# A nanobody against an archaeal acylphosphatase

Target, an acylphosphatase from Archaea: MVSKKIIVSGRVQGVFYRRFVYNYAIKLGLKGYVKNLVNGDVEIVVQGETSKINELIKECRKGPNGAYVENIELSEFEEKVFASFEIRY

Starting nanobody, numbered sequentially along the chain: DVQLQASGGGSVQAGGSLRLSCVASQNTYSFNGMGWYRQVPGSQRERVALIIGDRTFYAGSVEGRFTISRDNAKNSIYLQMNNLKPEDSAVYYCRAALGRLYWGQGTQVTVSS

Predicted structure:
Amino acid sequence: MVSKKIIVSGRVQGVFYRRFVYNYAIKLGLKGYVKNLVNGDVEIVVQGETSKINELIKECRKGPNGAYVENIELSEFEEKVFASFEIRY
Amino acid sequence: DVQLQASGGGSVQAGGSLRLSCVASQNTYSFNGMGWYRQVPGSQRERVALIIGDRTFYAGSVEGRFTISRDNAKNSIYLQMNNLKPEDSAVYYCRAALGRLYWGQGTQVTVSS
């Protein structure tokens, strides 16, 4: 089981980006959360199989209609067990 | 290595205008995006304006007052700030994205009532 932190920069708030991420994470069986950051970025913490996390990252680069992704930063996340995937407001 | 140099800050009275400039070390279309951010002491940097290709996006607090633009020949982006308010006082930073995020040094904007 692997945990990753994903920071997405660009036109990614106010464009249903968190809902887009949530839908894919549920489909892929991933746990964690997605939330908007004050600086305009989106933070995703994701936990599950590496191959499924990589699929999510691929979709995050695309984003939903109306989103424009400038950059994705990946880092390791300290282990905390998640029971579900949540949108945090 | 990407370098960004922001300038054009200063002091103005409320209702005034300023134009910030950011000169990049390479063509501005080579970046995945560029933008302006601002920070007041004790707070995180917040996005003010973003330019990606020919599309522009603004924070709600500055929409209608600020305009981001690009001059390809000068490797530059600008922020035209009109109808300035004391709340716009901050250090302004230029940012560019190309595989990672690059930041310029800040330029101080001070708006007095």

Every structure and binding outcome described here was computed rather than measured.

## The CDR2 and CDR3 loops

The first step changed binder Ile52 to Trp, Arg55 to Lys and Leu101 to Phe, and the combination was predicted to favor binding. In CDR3, Leu101 had rested only on target Asn71, whereas Phe also spread over Ile7, Ser9 and Glu73, and its backbone hydrogen-bonded to Glu73. In CDR2, Ile52 had leaned on target Tyr68. The larger Trp added Gly10 and Glu70, plus a hydrogen bond to the Val69 backbone. Lys55 stayed against Tyr68 but lost the hydrogen bond Arg had made there.

Broader aromatic coverage probably helped, though this step alone could not apportion the credit. All three substitutions entered the baseline, the best design so far.

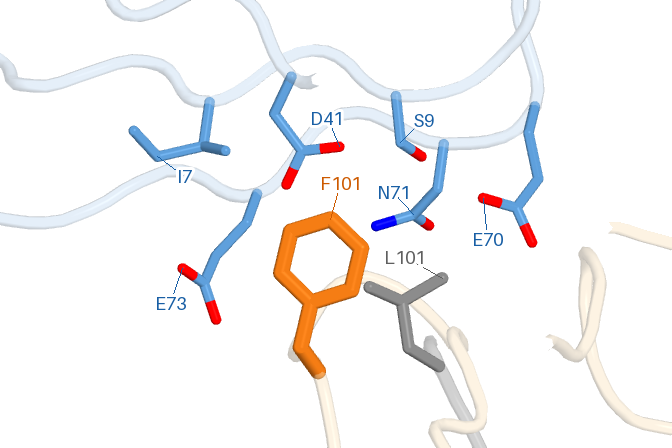
Leu101 to Phe near target Ile7, Ser9, Asn71 and Glu73, with the old side chain gray, the new one orange and target residues blue. In every panel, a dashed line is a polar contact in that particular model; the text goes by what most predictions agree on, which may be fewer bonds.

Next came Arg100 to Lys in CDR3, and this variant looked like neither a better nor a worse binder in the prediction. Both side chains were positively charged, and both only grazed target Asn71 and Glu73, so little appeared to depend on the choice. The baseline kept Arg.

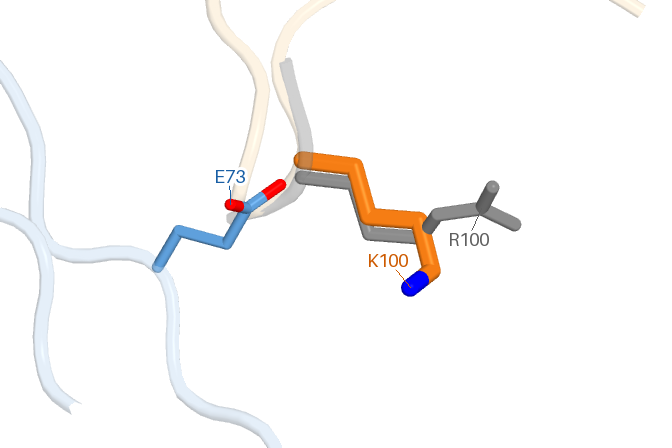
Arg100 to Lys beside target Glu73.

## Around target Glu70

Changing Gly33 to Leu in CDR1 and Phe57 to Tyr in CDR2 greatly weakened predicted binding. Gly33 had just brushed target Glu70, and Phe57 had lain against target Arg11. The variant had no reliable bound structure. A side chain replacing glycine may have crowded the interface, but the new Tyr hydroxyl could not be ruled out. Neither was kept.

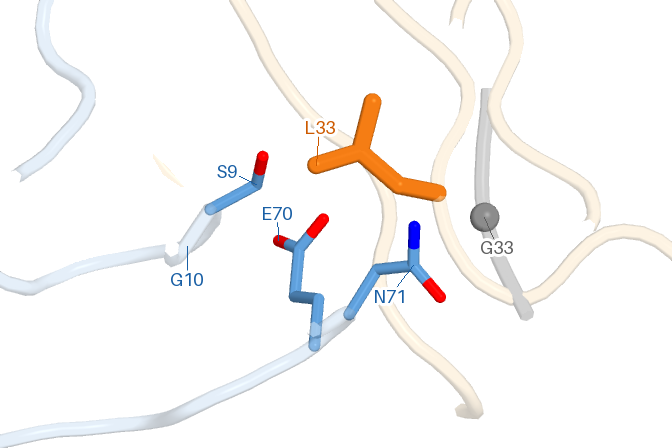
Gly33 to Leu near target Ser9, Gly10, Glu70 and Asn71.

For Ile51 to Arg in CDR2, the computed verdict was much weaker binding than the baseline. Ile51 had hardly touched target Glu70, so lost contacts did not explain why the variant could not be docked with confidence. This position usually faces into a nanobody's core, where a charge could unsettle the loop. Ile stayed.

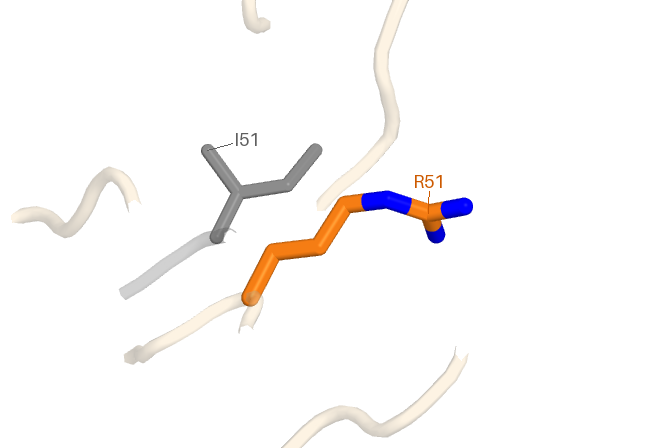
Ile51 to Arg, with no target residue close enough to draw.

## CDR3 and the target's strands

With Phe101 to Leu, the binder was expected to bind far less tightly. This step reversed one of the opening substitutions by itself. Leu again reached only target Asn71, giving up Ile7, Ser9 and Glu73, including the backbone hydrogen bond. Binder Asn32 and Met34 also lost hydrogen bonds, to target Asn71 and Glu70 respectively, and extra packing by CDR2 did not compensate. That isolated Phe101 as an important contributor, and it remained.

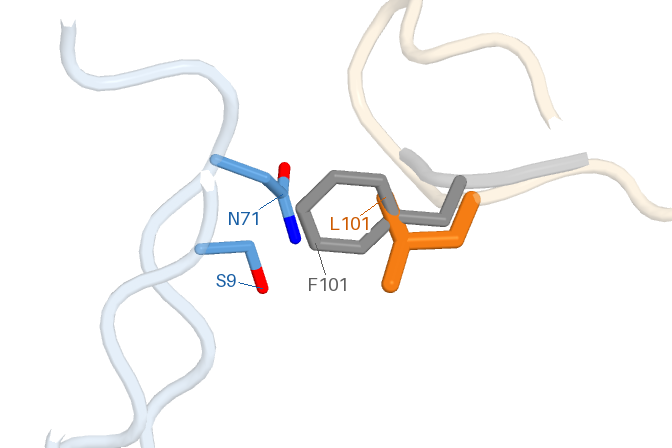
Phe101 to Leu near target Ser9 and Asn71, with the old binder laid onto the new pose.

As a result of Phe101 to Ile, much predicted affinity was lost as well. No trustworthy complex emerged to replace the ring's contacts with the target's strands. Since both Leu and Ile were hydrophobic, greasiness alone seemed insufficient: the patch apparently suited the reach and flat face of Phe. The baseline stood.

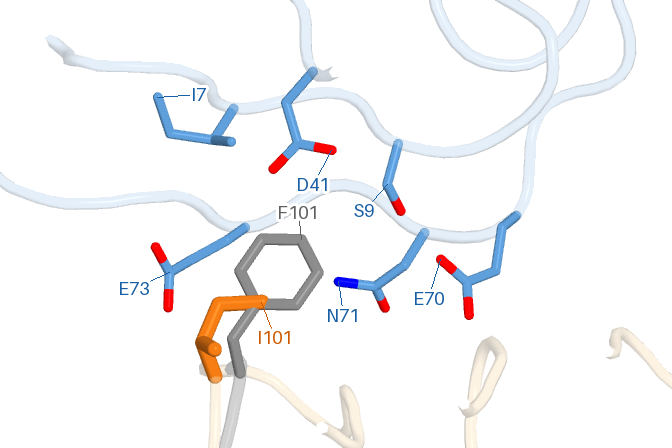
Phe101 to Ile, laid onto the earlier pose near target Ile7, Ser9, Asn71 and Glu73.

Arg95 to Lys with Arg100 to Gly, both in CDR3, was predicted to be strongly unfavorable. Arg95 had formed salt bridges with target Asp41 and Glu70, while Arg100 sat at the margin. The variant's placement was uncertain. Lys kept the charge but lacked the forked guanidinium that can span carboxylates, and Gly may have loosened the loop. Either could have mattered, and both were dropped.

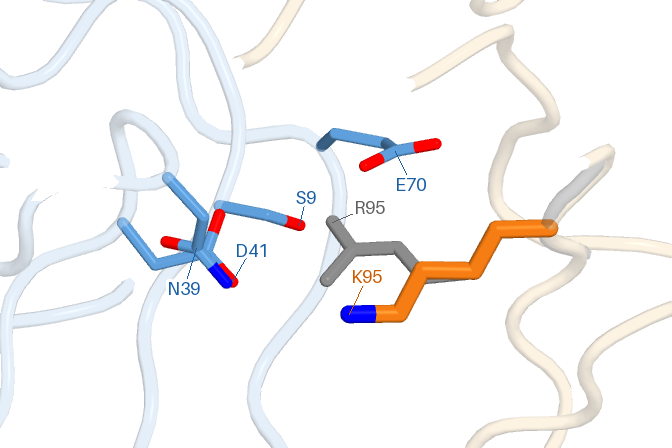
Arg95 to Lys, laid onto the earlier pose near target Asp41 and Glu70.

The variant with Lys55 to Ser in CDR2 and Gly99 to His in CDR3 looked like a far worse binder, and its modelled position was unreliable. Lys55 had lain along target Tyr68, which Ser was probably too short to reach. Gly99 had hydrogen-bonded through its backbone to target Asn71, perhaps in a conformation that a side chain would strain. The baseline was unchanged.

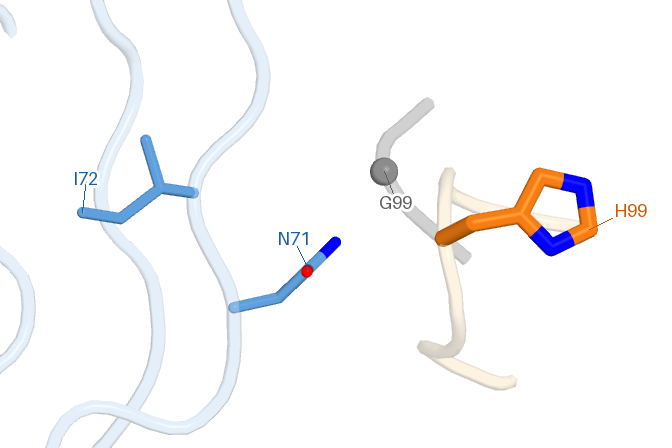
Gly99 to His near target Asn71 and Ile72.

Changing Ala97 to Arg, Leu98 to Met and Gly99 to Lys also sharply weakened predicted binding. This CDR3 stretch had run past target Asn71, with Ala97 nestled against it, Leu98 skimming it and Gly99 hydrogen-bonded to it. No convincing arrangement survived. Long, charged side chains may not have fitted where small ones had sat, despite the acidic target residues nearby. None was retained.

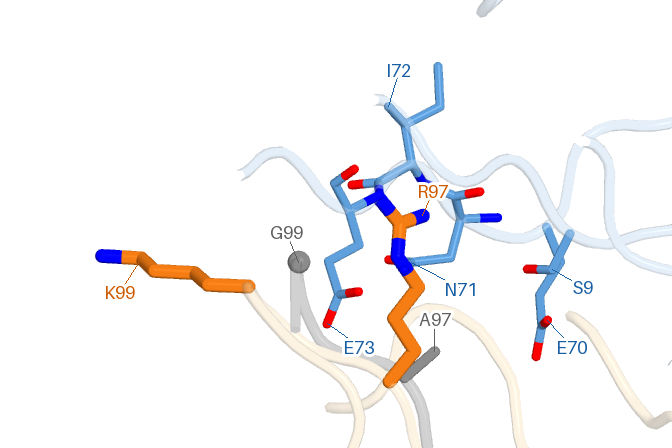
Ala97 to Arg and Gly99 to Lys, laid onto the earlier pose near target Glu70, Asn71 and Glu73.

## The rim of the interface

For Thr28 to Ile in CDR1 with Leu98 to His in CDR3, the computed verdict was improved binding. Position 28 made no lasting target contact before or after, and His98, like Leu, only skimmed target Asn71. Elsewhere, binder Trp52 gained packing on target Arg11, and Ala97 on target Glu70. Meanwhile binder Arg47 lost a backbone hydrogen bond to target Asn39, Phe57 eased away from target Arg11, and Arg95 lost its salt bridge to target Glu70. This trade did not clearly explain the gain, which may have been indirect. Both substitutions joined the baseline.

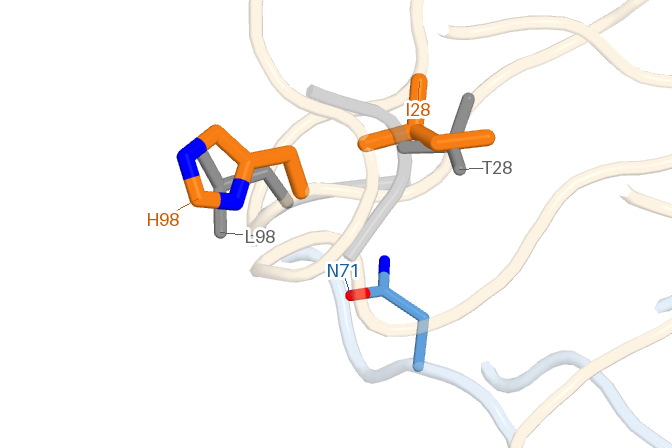
Leu98 to His and Thr28 to Ile, with target Asn71 drawn.

With Tyr29 to Ser in CDR1, the binder was expected to bind much less tightly, and no dependable complex was found. Tyr29 had no persistent contact with the target, so the contacts offered no explanation. Its ring may have supported the loop's shape. Tyr was kept.

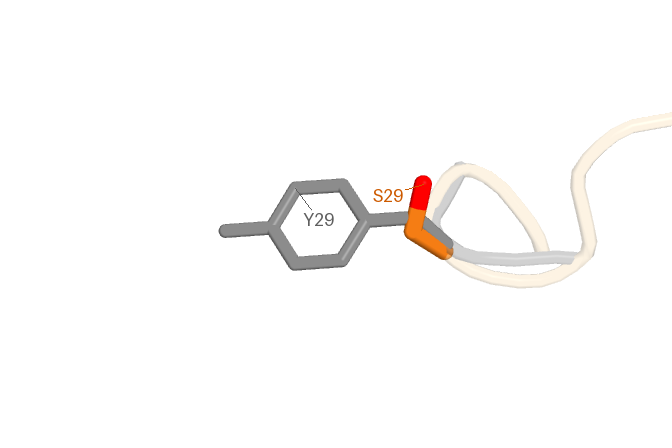
Tyr29 to Ser, laid onto the earlier pose, with no target residue close enough to draw.

As a result of Phe57 to Trp in CDR2, predicted affinity was gained. Both rings only brushed target Arg11, so no new contact accounted for it. An indole can interact well with arginine's positive charge, but that remained a conjecture here. Trp57 was carried forward.

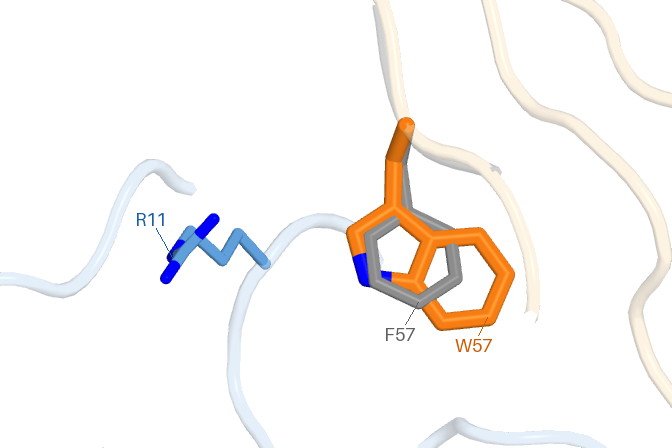
Phe57 to Trp beside target Arg11.

## Near target Asp41 and Gly10

Arg95 to Trp with Gly99 to Tyr was predicted to be highly unfavorable, leaving no credible bound model. Trp could not reproduce the salt bridge from binder Arg95 to target Asp41, and Tyr put a large ring where the Gly99 backbone had met target Asn71. Both were plausible costs, and the pair was discarded.

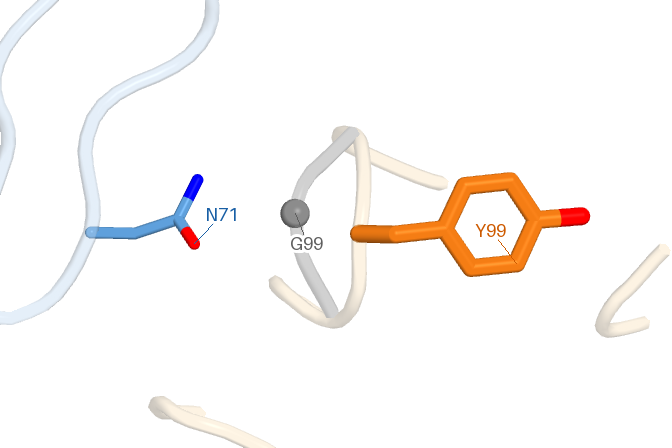
Gly99 to Tyr, laid onto the earlier pose beside target Asn71.

The variant with Gly33 to Tyr, Leu50 to Ser and Lys55 to Ile looked like a much poorer binder in the prediction, which could not place it securely. Tyr added bulk to CDR1 near target Glu70. In CDR2, Ser shrank the side chain that had covered target Gly10 and Glu70, and branched Ile replaced the long chain against target Tyr68. No single cause could be separated, and the baseline held.

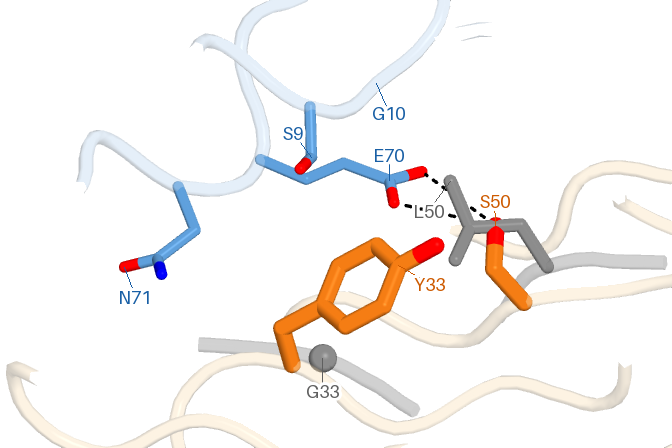
Leu50 to Ser and Gly33 to Tyr near target Ser9, Gly10, Glu70 and Asn71.

Changing Leu50 to Trp, Arg95 to Ile and Phe101 to Ile severely weakened predicted binding, again without a reliable complex. Ile101 had been costly alone, so it could have sufficed. In addition, Ile95 could not pair with target Asp41, and Trp50 may have been too large beside target Gly10. All were set aside.

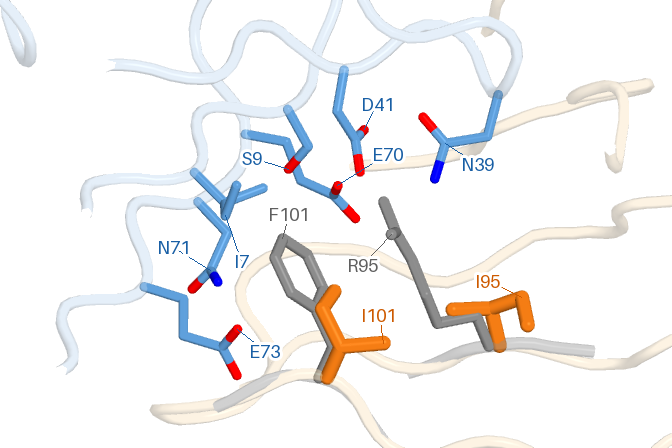
Phe101 to Ile and Arg95 to Ile, laid onto the earlier pose near target Ile7, Ser9, Asp41, Asn71 and Glu73.

For Leu50 to Lys alone, the computed verdict was far weaker binding, with no well-defined docking. Leu had fitted against target Gly10 and Glu70. Although Lys might have paired with Glu70, the result suggested that this spot preferred a medium-sized nonpolar side chain, consistent with the Ser and Trp variants. Leu stayed.

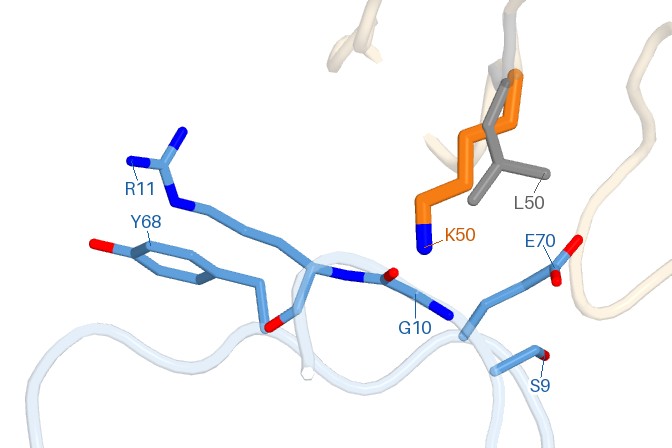
Leu50 to Lys, laid onto the earlier pose near target Gly10, Arg11, Tyr68 and Glu70.

## The whole interface

The best design carried Ile28, Trp52, Lys55, Trp57, His98 and Phe101. It was predicted to bind far better than the starting nanobody, through a confidently modelled interface.

Final sequence: DVQLQASGGGSVQAGGSLRLSCVASQNIYSFNGMGWYRQVPGSQRERVALIWGDKTWYAGSVEGRFTISRDNAKNSIYLQMNNLKPEDSAVYYCRAAHGRFYWGQGTQVTVSS

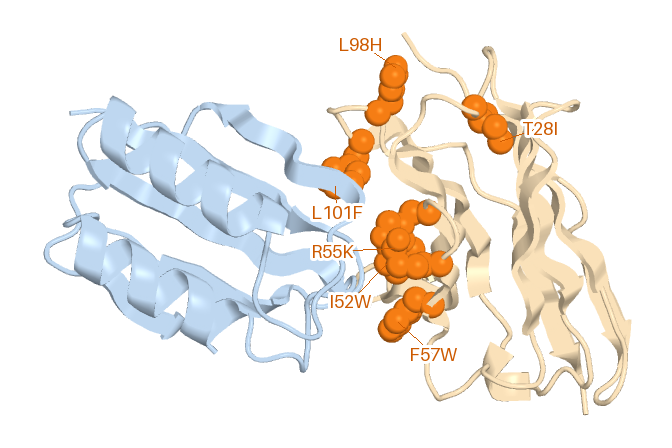
The final complex, with the target pale blue, the binder pale orange and side chains that differ from the start as orange spheres.

So what did this target want? The predictions favored, most clearly, Phe at binder position 101, covering target Ile7, Ser9, Asn71 and Glu73, and Leu at position 50 against target Gly10 and Glu70. Trp57 helped near target Arg11. The favored design also placed Trp52 across target Gly10, Arg11, Tyr68 and Glu70, with Lys55 along Tyr68, though neither was tested alone.

Its polar anchors were binder Arg47 and Arg95, both paired with target Asp41, and hydrogen bonds from binder Asn32, Met34 and Gly99 to target Glu70 or Asn71. Small residues at binder positions 33, 97 and 99 appeared preferable, although they were only enlarged alongside other substitutions.

The predictions argued against Leu or Ile at binder position 101, a positive charge at 50 or 51, and shrinking Tyr29 to Ser. Those at 29 and 51 carried a wider lesson: a residue could matter greatly while scarcely meeting the target.